# Mutating an antibody Fv against an EthD family reductase

The target was an EthD family reductase from Alphaproteobacteria: MTEQTGPTIVYVSYQGTPETHFDREYYVTQHIPLLTRSWQPHGLESAAAFFRAVDEPGTIAICELRFRDADALTAAMAAPETQAVMADVAQFTAIKPMRVRAAAM

The starting Fv, numbered sequentially along its heavy (H:) and light (L:) chains: VH: QVQLVESGGGVVQPGRSLRLSCAASGFTFSEYPMHWVRQAPGKGLEWVAVMSANGDTTDYVDSVKGRFTISRDNSKNTLYLQMNRLRAEDTAVYYCARPPGDSGSSSEESKEKNAAVWGQGTTVTVSS VL: DIQMTQSPSSLSASVGDRVTITCRASQGLVSYVGWYQQKPGKAPKRLIYATSNLVSGVPSRFSGSGSGTEFTLTISSVQPEDFVTYYCLQRFLGRWTFGGGTKVEIK

Co-folded model of the target and the binder:
């Protein structure tokens, strides 16, 4: 049984340089909708993606995922749809995403 | 300048094999997934296959599964399509294509580097 | 699999006419398409990305719109160089699905 009662936030980020390949168009128009459809049945409440504003080394893209609770996140990660979501990363970048579960301040 | 150049097309009999090559230049080939697209004479465009940047994953249009194999050699900046058991309906111009890159930069150099890129095509004719 | 139904397959127009080309996706899984132009003997050239965004250097007479499963390419005033073939494209799970094409012919 989970002890958490509030939303569970996960940040997915991609680190690189101005020369690193990241297909922003695919990410926004294909990947984010894919993960949304795949995880909404398992308690995903929102996905918000952002890109760097300037061409500097560091974070290229970051997505904030909001799940109903920690059990929803666990269910989403175990869902049969999740393998396709993870495999789709190869279609827009060679970067391995970093995933961090956020704690509320 | 970003460029893709296909080669290896020709005229072959049904049941035979051909291997197409696509030489890439002007970009970091190893960072991009790469595609093959074909166009039969007088017909529309048909996607054929994709391979991930590191070569770990592939996908194919159903009509070529089990007959065609996409591969790449990142040390040679070259994409390949091995086409076995060719059929008359495989007759087409075959294009190598790179998807768009990072489209967020406003600089003209970045826009050119991040554009979708197609080669000139190589012609495959399968006839008896 | 997603199918893209493009219509019409051909049309006739005079210089200066407004031309509209439609693509319909068989499923509402992805709400974005690209539009390509292909001149005879040449590789396709991208005009529109993400449904409505004009590629840099493409004339402003080209525009795209749509949502859900219905998408359109509009040429507000057709020029002599526009009498060529157009394709819509949807990318999904790494696959590319093209519409059947629309040949724009001079009347």
């Amino acid at each position: 049984m989970t002890e958490q009662t509030g939303p569970t936030i996960v940040y997915v980020s991609y680190q690189g340089t101005p020369e690193t390949h990241f297909d922003r168009e695919y990410y926004v128009t294909q990947h984010i909708p894919l993960l949304t459809r795949s995880w909404q049945p398992h308690g995903l409440e929102s996905a918000a993606a952002f890109f760097r504003a300037v061409d500097e080394p560091g974070t290229i893209a970051i997505c904030e995922l909001r799940f109903r609770d920690a059990d929803a996140l666990t269910a989403a990660m175990a869902a049969p749809e999740t393998q396709a979501v993870m495999a789709d990363v190869a279609q827009f970048t060679a970067i391995k995403p970093m995933r961090v579960r956020a704690a509320a301040m | 300048q970003v460029q893709l150049v296909e080669s290896g097309g020709g005229v072959v009999q049904p049941g035979r094999s051909l291997r197409l090559s696509c030489a890439a230049s002007g970009f970091t080939f190893s960072e991009y997934p790469m595609h093959w697209v074909r166009q039969a004479p007088g017909k529309g465009l048909e996607w054929v296959a994709v391979m991930s940047a590191n070569g770990d994953t592939t996908d194919y249009v159903d009509s070529v599964k089990g007959r065609f194999t996409i591969s790449r050699d990142n040390s040679k900046n070259t994409l390949y399509l091995q086409m076995n058991r060719l059929r008359a309906e495989d007759t087409a111009v075959y294009y190598c294509a790179r998807p768009p890159g990072d489209s967020g930069s406003s600089s003209e150099e970045s826009k050119e580097k991040n554009a979708a890129v197609w080669g000139q095509g190589t012609t495959v004719t399968v006839s008896s | 699999d997603i199918q893209m139904t493009q219509s019409p397959s051909s049309l006739s127009a005079s210089v200066g006419d407004r031309v509209t080309i439609t693509c319909r996706a068989s499923q509402g899984l992805v709400s974005y398409v690209g539009w390509y132009q292909q001149k005879p003997g040449k590789a396709p050239k991208r005009l529109i990305y993400a449904t409505s965004n004009l590629v840099s250097g493409v004339p402003s007479r080209f525009s795209g719109s749509g949502s859900g499963t219905e998408f359109t390419l509009t040429i507000s005033s057709v020029q002599p160089e526009d009498f060529v073939t157009y394709y819509c494209l949807q990318r999904f799970l790494g696959r590319w699905t093209f519409g059947g094409g629309t040949k724009v012919e001079i009347k």

All structures and binding outcomes described here were computed, not measured.

## H:Y32T and L:F92E

The first mutant replaced H:Tyr32 in CDR-H1, which rested against target His21, and L:Phe92 in CDR-L3, which grazed target Tyr26, Gln30, Leu34 and Arg37. In the prediction, the pair appeared to impair binding, and it was dropped.

H:Thr32 still met His21, and L:Glu92 formed a salt bridge with Arg37. But the binder shifted, separating H:Pro33 from target Gln91 and L:Leu29 from Arg37. Those losses probably outweighed the new charge pair.

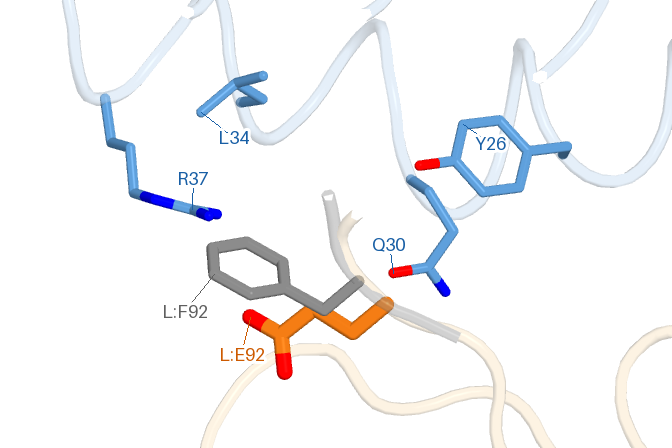
L:F92E beside target Tyr26, Gln30, Leu34 and Arg37, with the old side chain gray, the new one orange and target residues blue. Dashes in these pictures mark polar contacts in a single prediction; the description keeps to bonds found in a majority of the models.

## H:V50Y and H:G101R

H:Val50 in CDR-H2 lightly touched target Gln91, while H:Gly101 in CDR-H3 skimmed the target from His21 to Arg24. With both enlarged, predicted binding weakened sharply, and the parent sequence stayed.

The mutant could not be placed reliably on the target. Either bulky side chain may have lacked room, and losing glycine may also have restricted the loop's backbone.

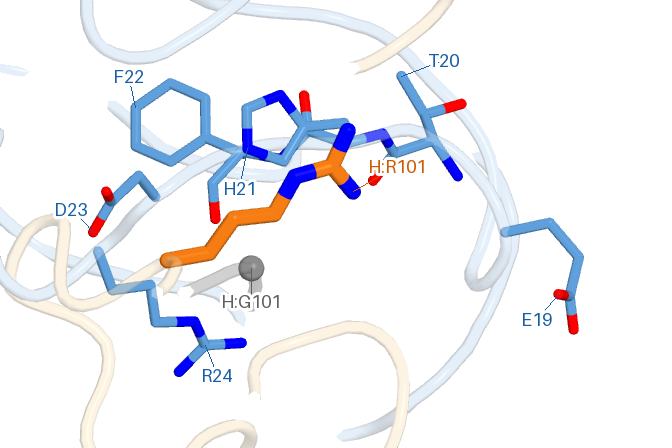
H:G101R laid onto the parent's pose, alongside target residues Glu19 through Arg24.

## L:F92L and L:L93I

In CDR-L3, the lightly engaged L:Phe92 became leucine. Its neighbor L:Leu93, which packed against target Leu34 and hydrogen-bonded through its backbone to target Tyr26, became isoleucine. The computed verdict was weaker binding, so neither was kept.

No dependable pose emerged. Both mutations preserved hydrophobic character, which suggested that shape mattered here: isoleucine branches closer to the backbone than leucine, and leucine lacks phenylalanine's flat ring.

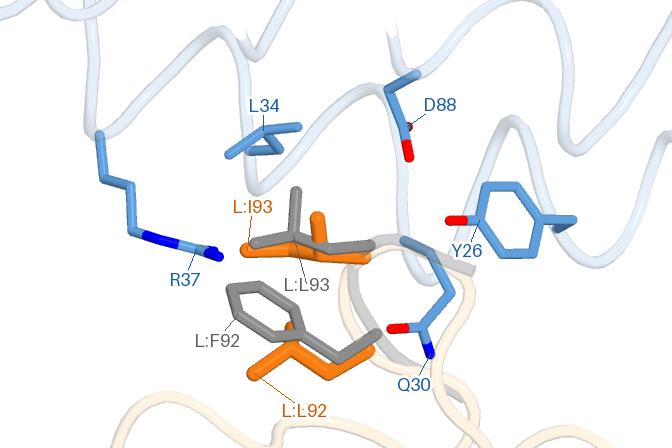
L:F92L and L:L93I with target Tyr26, Gln30, Leu34, Arg37 and Asp88.

## L:A50P and L:G94T

L:Ala50 in CDR-L2 brushed target Glu25 and Thr29, and the backbone of L:Gly94 in CDR-L3 hydrogen-bonded to target Tyr26. The proline and threonine mutant was predicted to bind far less tightly than the parent sequence and was discarded.

Its position on the target was uncertain. Both mutations narrowed the available backbone angles, so either could have distorted its loop.

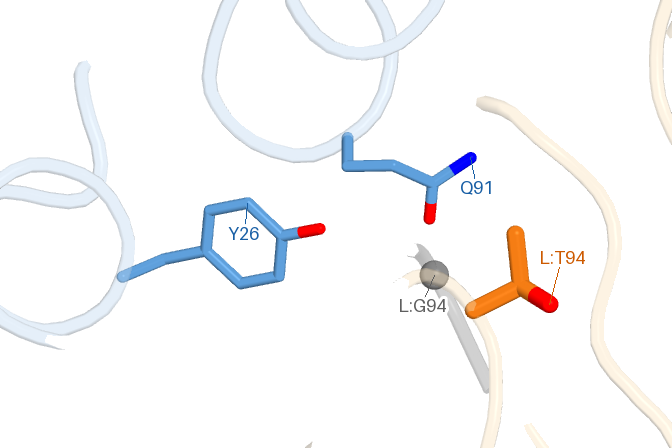
L:G94T near target Tyr26 and Gln91.

## H:P100R and L:L93I

H:Pro100 in CDR-H3 made glancing contact with target His21, Asp23 and Glu25. It became arginine, while L:Leu93, the partner of target Leu34, again became isoleucine. Together they appeared to impair modelled binding severely, and the parent stood.

Acidic neighbors might seem to suit arginine, but there was no trustworthy pose to show a salt bridge. Proline may have been shaping CDR-H3, although L:L93I could also have contributed.

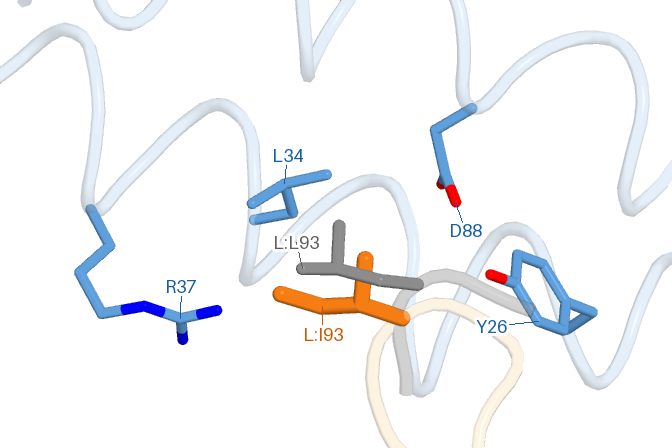
L:L93I among target Tyr26, Leu34, Arg37 and Asp88.

## H:P100S and H:A116D

Here H:Pro100, at the edge of target Asp23 and Glu25, became serine. H:Ala116, a CDR-H3 residue without lasting target contact, became aspartate. With these mutations, predicted binding fell steeply, and both were left behind.

Again the pose was unresolved. A small replacement had now fared as poorly as a large one, consistent with a need for proline's rigidity. However, neither was tested alone, and the added aspartate may have been unwelcome near an acidic patch.

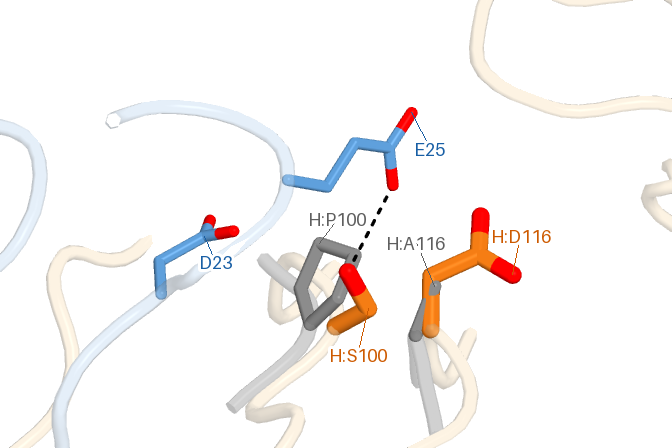
H:P100S and H:A116D with target Asp23 and Glu25.

## H:D102S and L:S31E

H:Asp102 in CDR-H3 formed salt bridges with target Arg24 and Arg52, packed against Arg24, and shared a backbone-to-backbone hydrogen bond with target Phe22. L:Ser31 in CDR-L1 had no consistent partner. The predicted verdict on swapping them for serine and glutamate, respectively, was improved binding, and this mutant became the parent sequence.

H:Ser102 hydrogen-bonded to the Phe22 backbone, the salt bridges were gone, and L:Glu31 made no steady contact. The contacts did not explain the gain, and neither mutation could be credited alone.

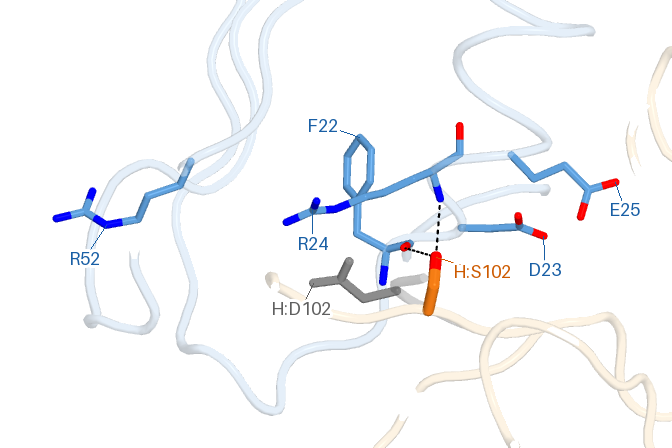
H:D102S beside target Phe22, Asp23, Arg24, Glu25 and Arg52.

## H:P100K and H:S105L

Lysine replaced H:Pro100, near target Asp23 and Glu25. Further along CDR-H3, leucine replaced H:Ser105, whose backbone hydrogen-bonded to target Asp55. This mutant was computed to bind much less tightly than the new parent and was rejected.

No convincing pose was found. Another large loss accompanying the removal of proline supported a structural role for it, though leucine may also have suited the polar surroundings of Asp55 poorly.

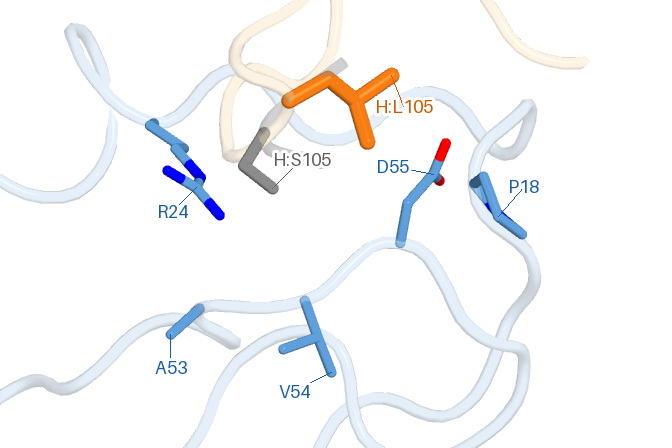
H:S105L with target Pro18, Arg24, Ala53, Val54 and Asp55.

## H:S105G

This mutation removed the side chain of H:Ser105, the backbone partner of target Asp55. It appeared to have no real effect on predicted binding, so serine stayed.

H:Gly105 only grazed Asp55. The lost hydrogen bond was probably worth little, as often happens when water can take a partner's place.

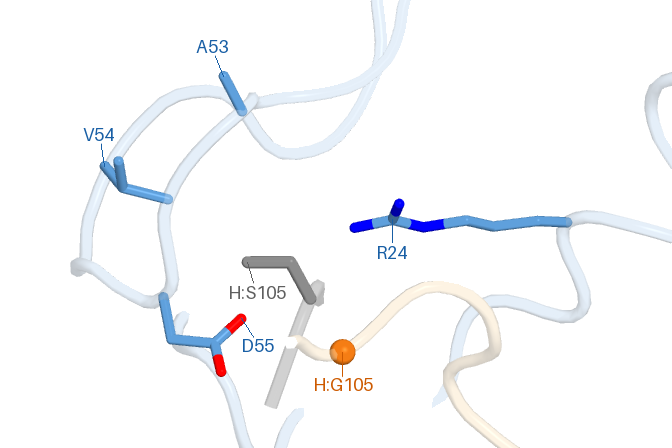
H:S105G near target Arg24, Ala53, Val54 and Asp55.

## L:L93A

L:Leu93, which engaged target Leu34 with its side chain and target Tyr26 with its backbone, was trimmed to alanine. With this mutation, modelled binding weakened, and leucine was retained.

The bond to Tyr26 survived, and L:Arg91 gained a backbone hydrogen bond to target Gln30, but the packing against Leu34 vanished. Alanine was probably too short to cover that hydrophobic spot.

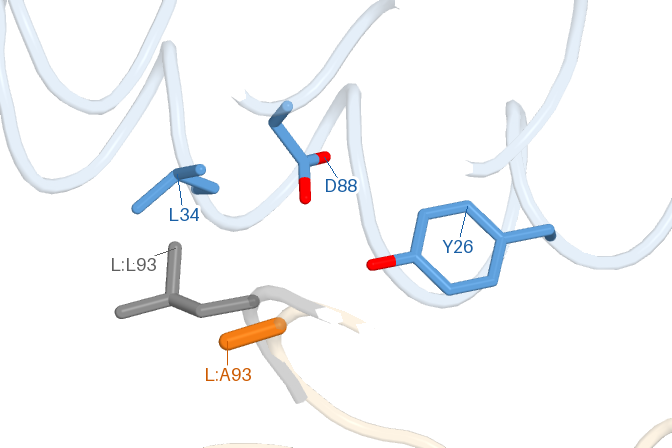
L:L93A with target Tyr26, Leu34 and Asp88.

## H:S103R

H:Ser103 in CDR-H3, in faint contact with target Pro18 and Phe22, became arginine. The computed verdict was steady binding, leaving the parent unchanged.

H:Arg103 merely brushed target Arg24. Its long, flexible side chain presumably found room without finding a useful partner.

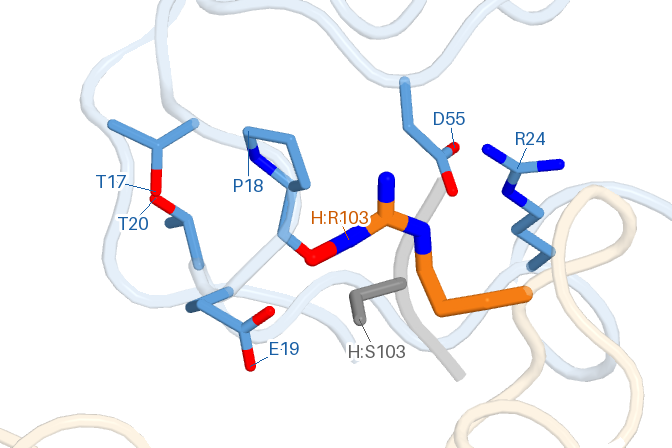
H:S103R, with the old binder laid onto the new pose, near target Thr17 through Thr20, Arg24 and Asp55.

## L:Y32F and L:G94I

L:Tyr32 in CDR-L1, which leaned on target Thr29, lost its hydroxyl, and L:Gly94, backbone-bonded to target Tyr26, became isoleucine. The mutant was expected to bind far more weakly than the parent sequence and was set aside.

It had no reliable pose. Both mutants with a beta-branched residue at L:94 had fared very poorly, suggesting that this turn needed glycine's size or flexibility, though each carried a second mutation.

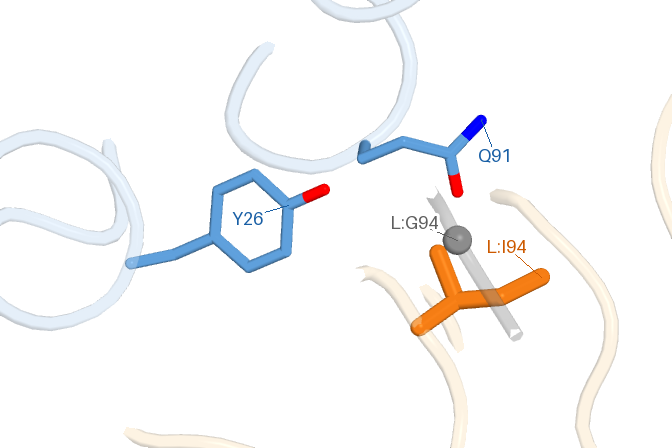
L:G94I beside target Tyr26 and Gln91.

## H:S105G and L:F92Y

Glycine again replaced H:Ser105 next to target Asp55. Meanwhile L:Phe92, loosely touching target Tyr26, Gln30, Leu34 and Arg37, gained a hydroxyl. The pair appeared to leave predicted binding unchanged and was not adopted.

This time H:Gly105 kept the backbone bond to Asp55, and L:Tyr92 made the same light contacts as phenylalanine. Preserving the aromatic ring may explain why tyrosine was tolerated, unlike the earlier pairs containing glutamate or leucine here.

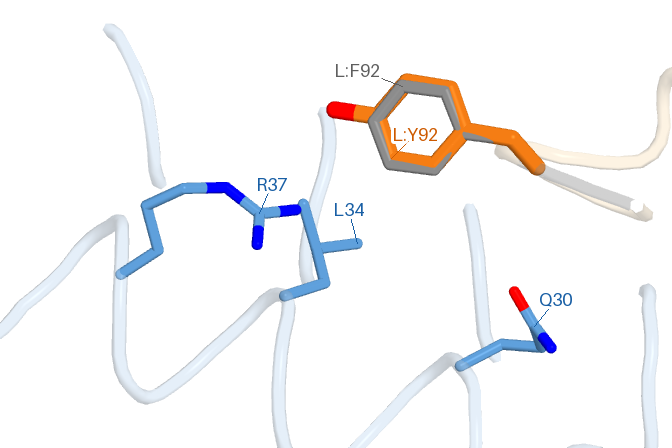
L:F92Y with target Gln30, Leu34 and Arg37.

## H:S102G and L:F92Y

The lightly engaged L:Phe92 again became tyrosine, now alongside glycine in place of H:Ser102, which hydrogen-bonded to the backbone of target Phe22. With this combination, predicted binding improved, and both mutations entered the parent sequence.

H:Gly102 bonded backbone to backbone with Phe22, H:Ser103 did likewise with target Thr20, and H:Glu31 gained a backbone hydrogen bond to target His21. L:Tyr92 still touched the target only lightly. Since tyrosine had looked neutral in the previous mutant, glycine was the likelier cause, perhaps letting CDR-H3 settle closer to the target's main chain.

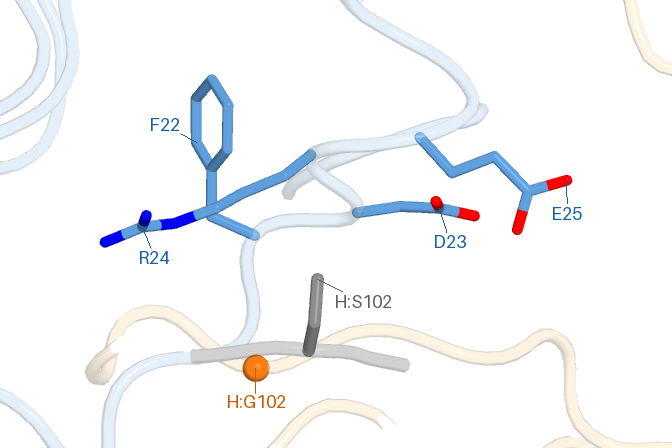
H:S102G alongside target Phe22, Asp23, Arg24 and Glu25.

## L:Y49R

The framework residue L:Tyr49, which lay against target Glu25, became arginine. The modelled verdict was tighter binding, and the mutation was carried forward.

L:Arg49 still packed against Glu25, while H:Lys113 regained a salt bridge with target Glu19 that the starting design had also made. Arginine formed no salt bridge of its own, but its positive charge plausibly complemented the acidic patch around Asp23 and Glu25.

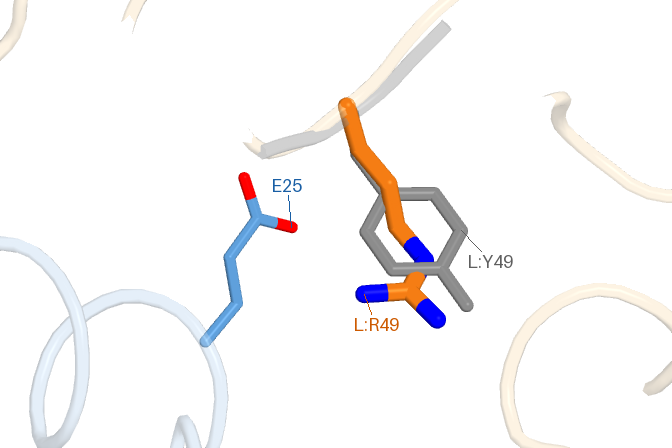
L:Y49R next to target Glu25.

## L:L29I and L:L93A

L:Leu29 in CDR-L1, which met target Arg37 through packing and a backbone hydrogen bond, became isoleucine. L:Leu93, against target Leu34, again became alanine. The mutant was predicted to bind less tightly than the parent sequence and was not kept.

L:Ile29 preserved the Arg37 contacts, but L:Ala93 lost Leu34. New hydrogen bonds from the L:Arg91 backbone to target Gln30 and from L:Tyr92 to Arg37 apparently did not compensate. Because L:L93A had already hurt on its own, it was the probable cause.

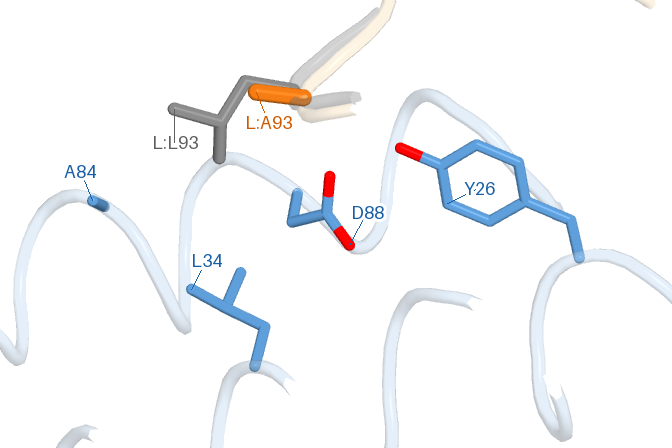
L:L93A among target Tyr26, Leu34, Ala84 and Asp88.

## The final design: H:D102G, L:S31E, L:Y49R and L:F92Y

The best design overall was: VH: QVQLVESGGGVVQPGRSLRLSCAASGFTFSEYPMHWVRQAPGKGLEWVAVMSANGDTTDYVDSVKGRFTISRDNSKNTLYLQMNRLRAEDTAVYYCARPPGGSGSSSEESKEKNAAVWGQGTTVTVSS VL: DIQMTQSPSSLSASVGDRVTITCRASQGLVEYVGWYQQKPGKAPKRLIRATSNLVSGVPSRFSGSGSGTEFTLTISSVQPEDFVTYYCLQRYLGRWTFGGGTKVEIK

It was predicted to bind far better than the starting Fv, with moderate confidence in the modelled interface.

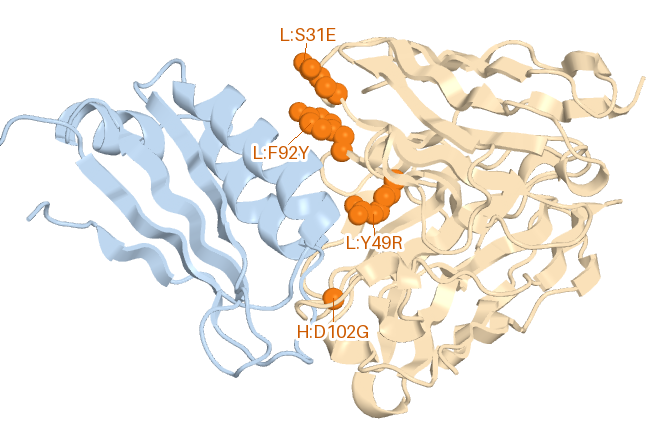
The whole final complex, with the target pale blue, the binder pale orange and side chains that differ from the start as orange spheres.

## What the predictions favored

Along target Thr17 to Arg24, the predictions favored backbone hydrogen bonding by small CDR-H3 residues: H:Gly102, H:Ser103 and H:Gly104. The original salt bridges at H:102 were dispensable, and in an earlier parent H:103 tolerated arginine and H:105 glycine. Nearby, H:Glu31 and H:Tyr32 held target His21, H:Pro33 met Gln91, and H:Lys113 paired with Glu19.

The target's Asp23 and Glu25 favored positive charge from the light chain, supplied by L:Arg46, L:Arg49 and L:Arg91. Its helical surface from Tyr26 to Arg37 was covered by L:Leu29, L:Val30, L:Tyr32 and L:Leu93. The clearest preference there was for leucine at L:93 against Leu34, while either phenylalanine or tyrosine served at L:92.

The predictions argued against shortening L:Leu93. On the less direct evidence of double mutants, they also discouraged isoleucine there, losing the ring at L:92, replacing H:Pro100, and adding bulk at H:Gly101 or L:Gly94.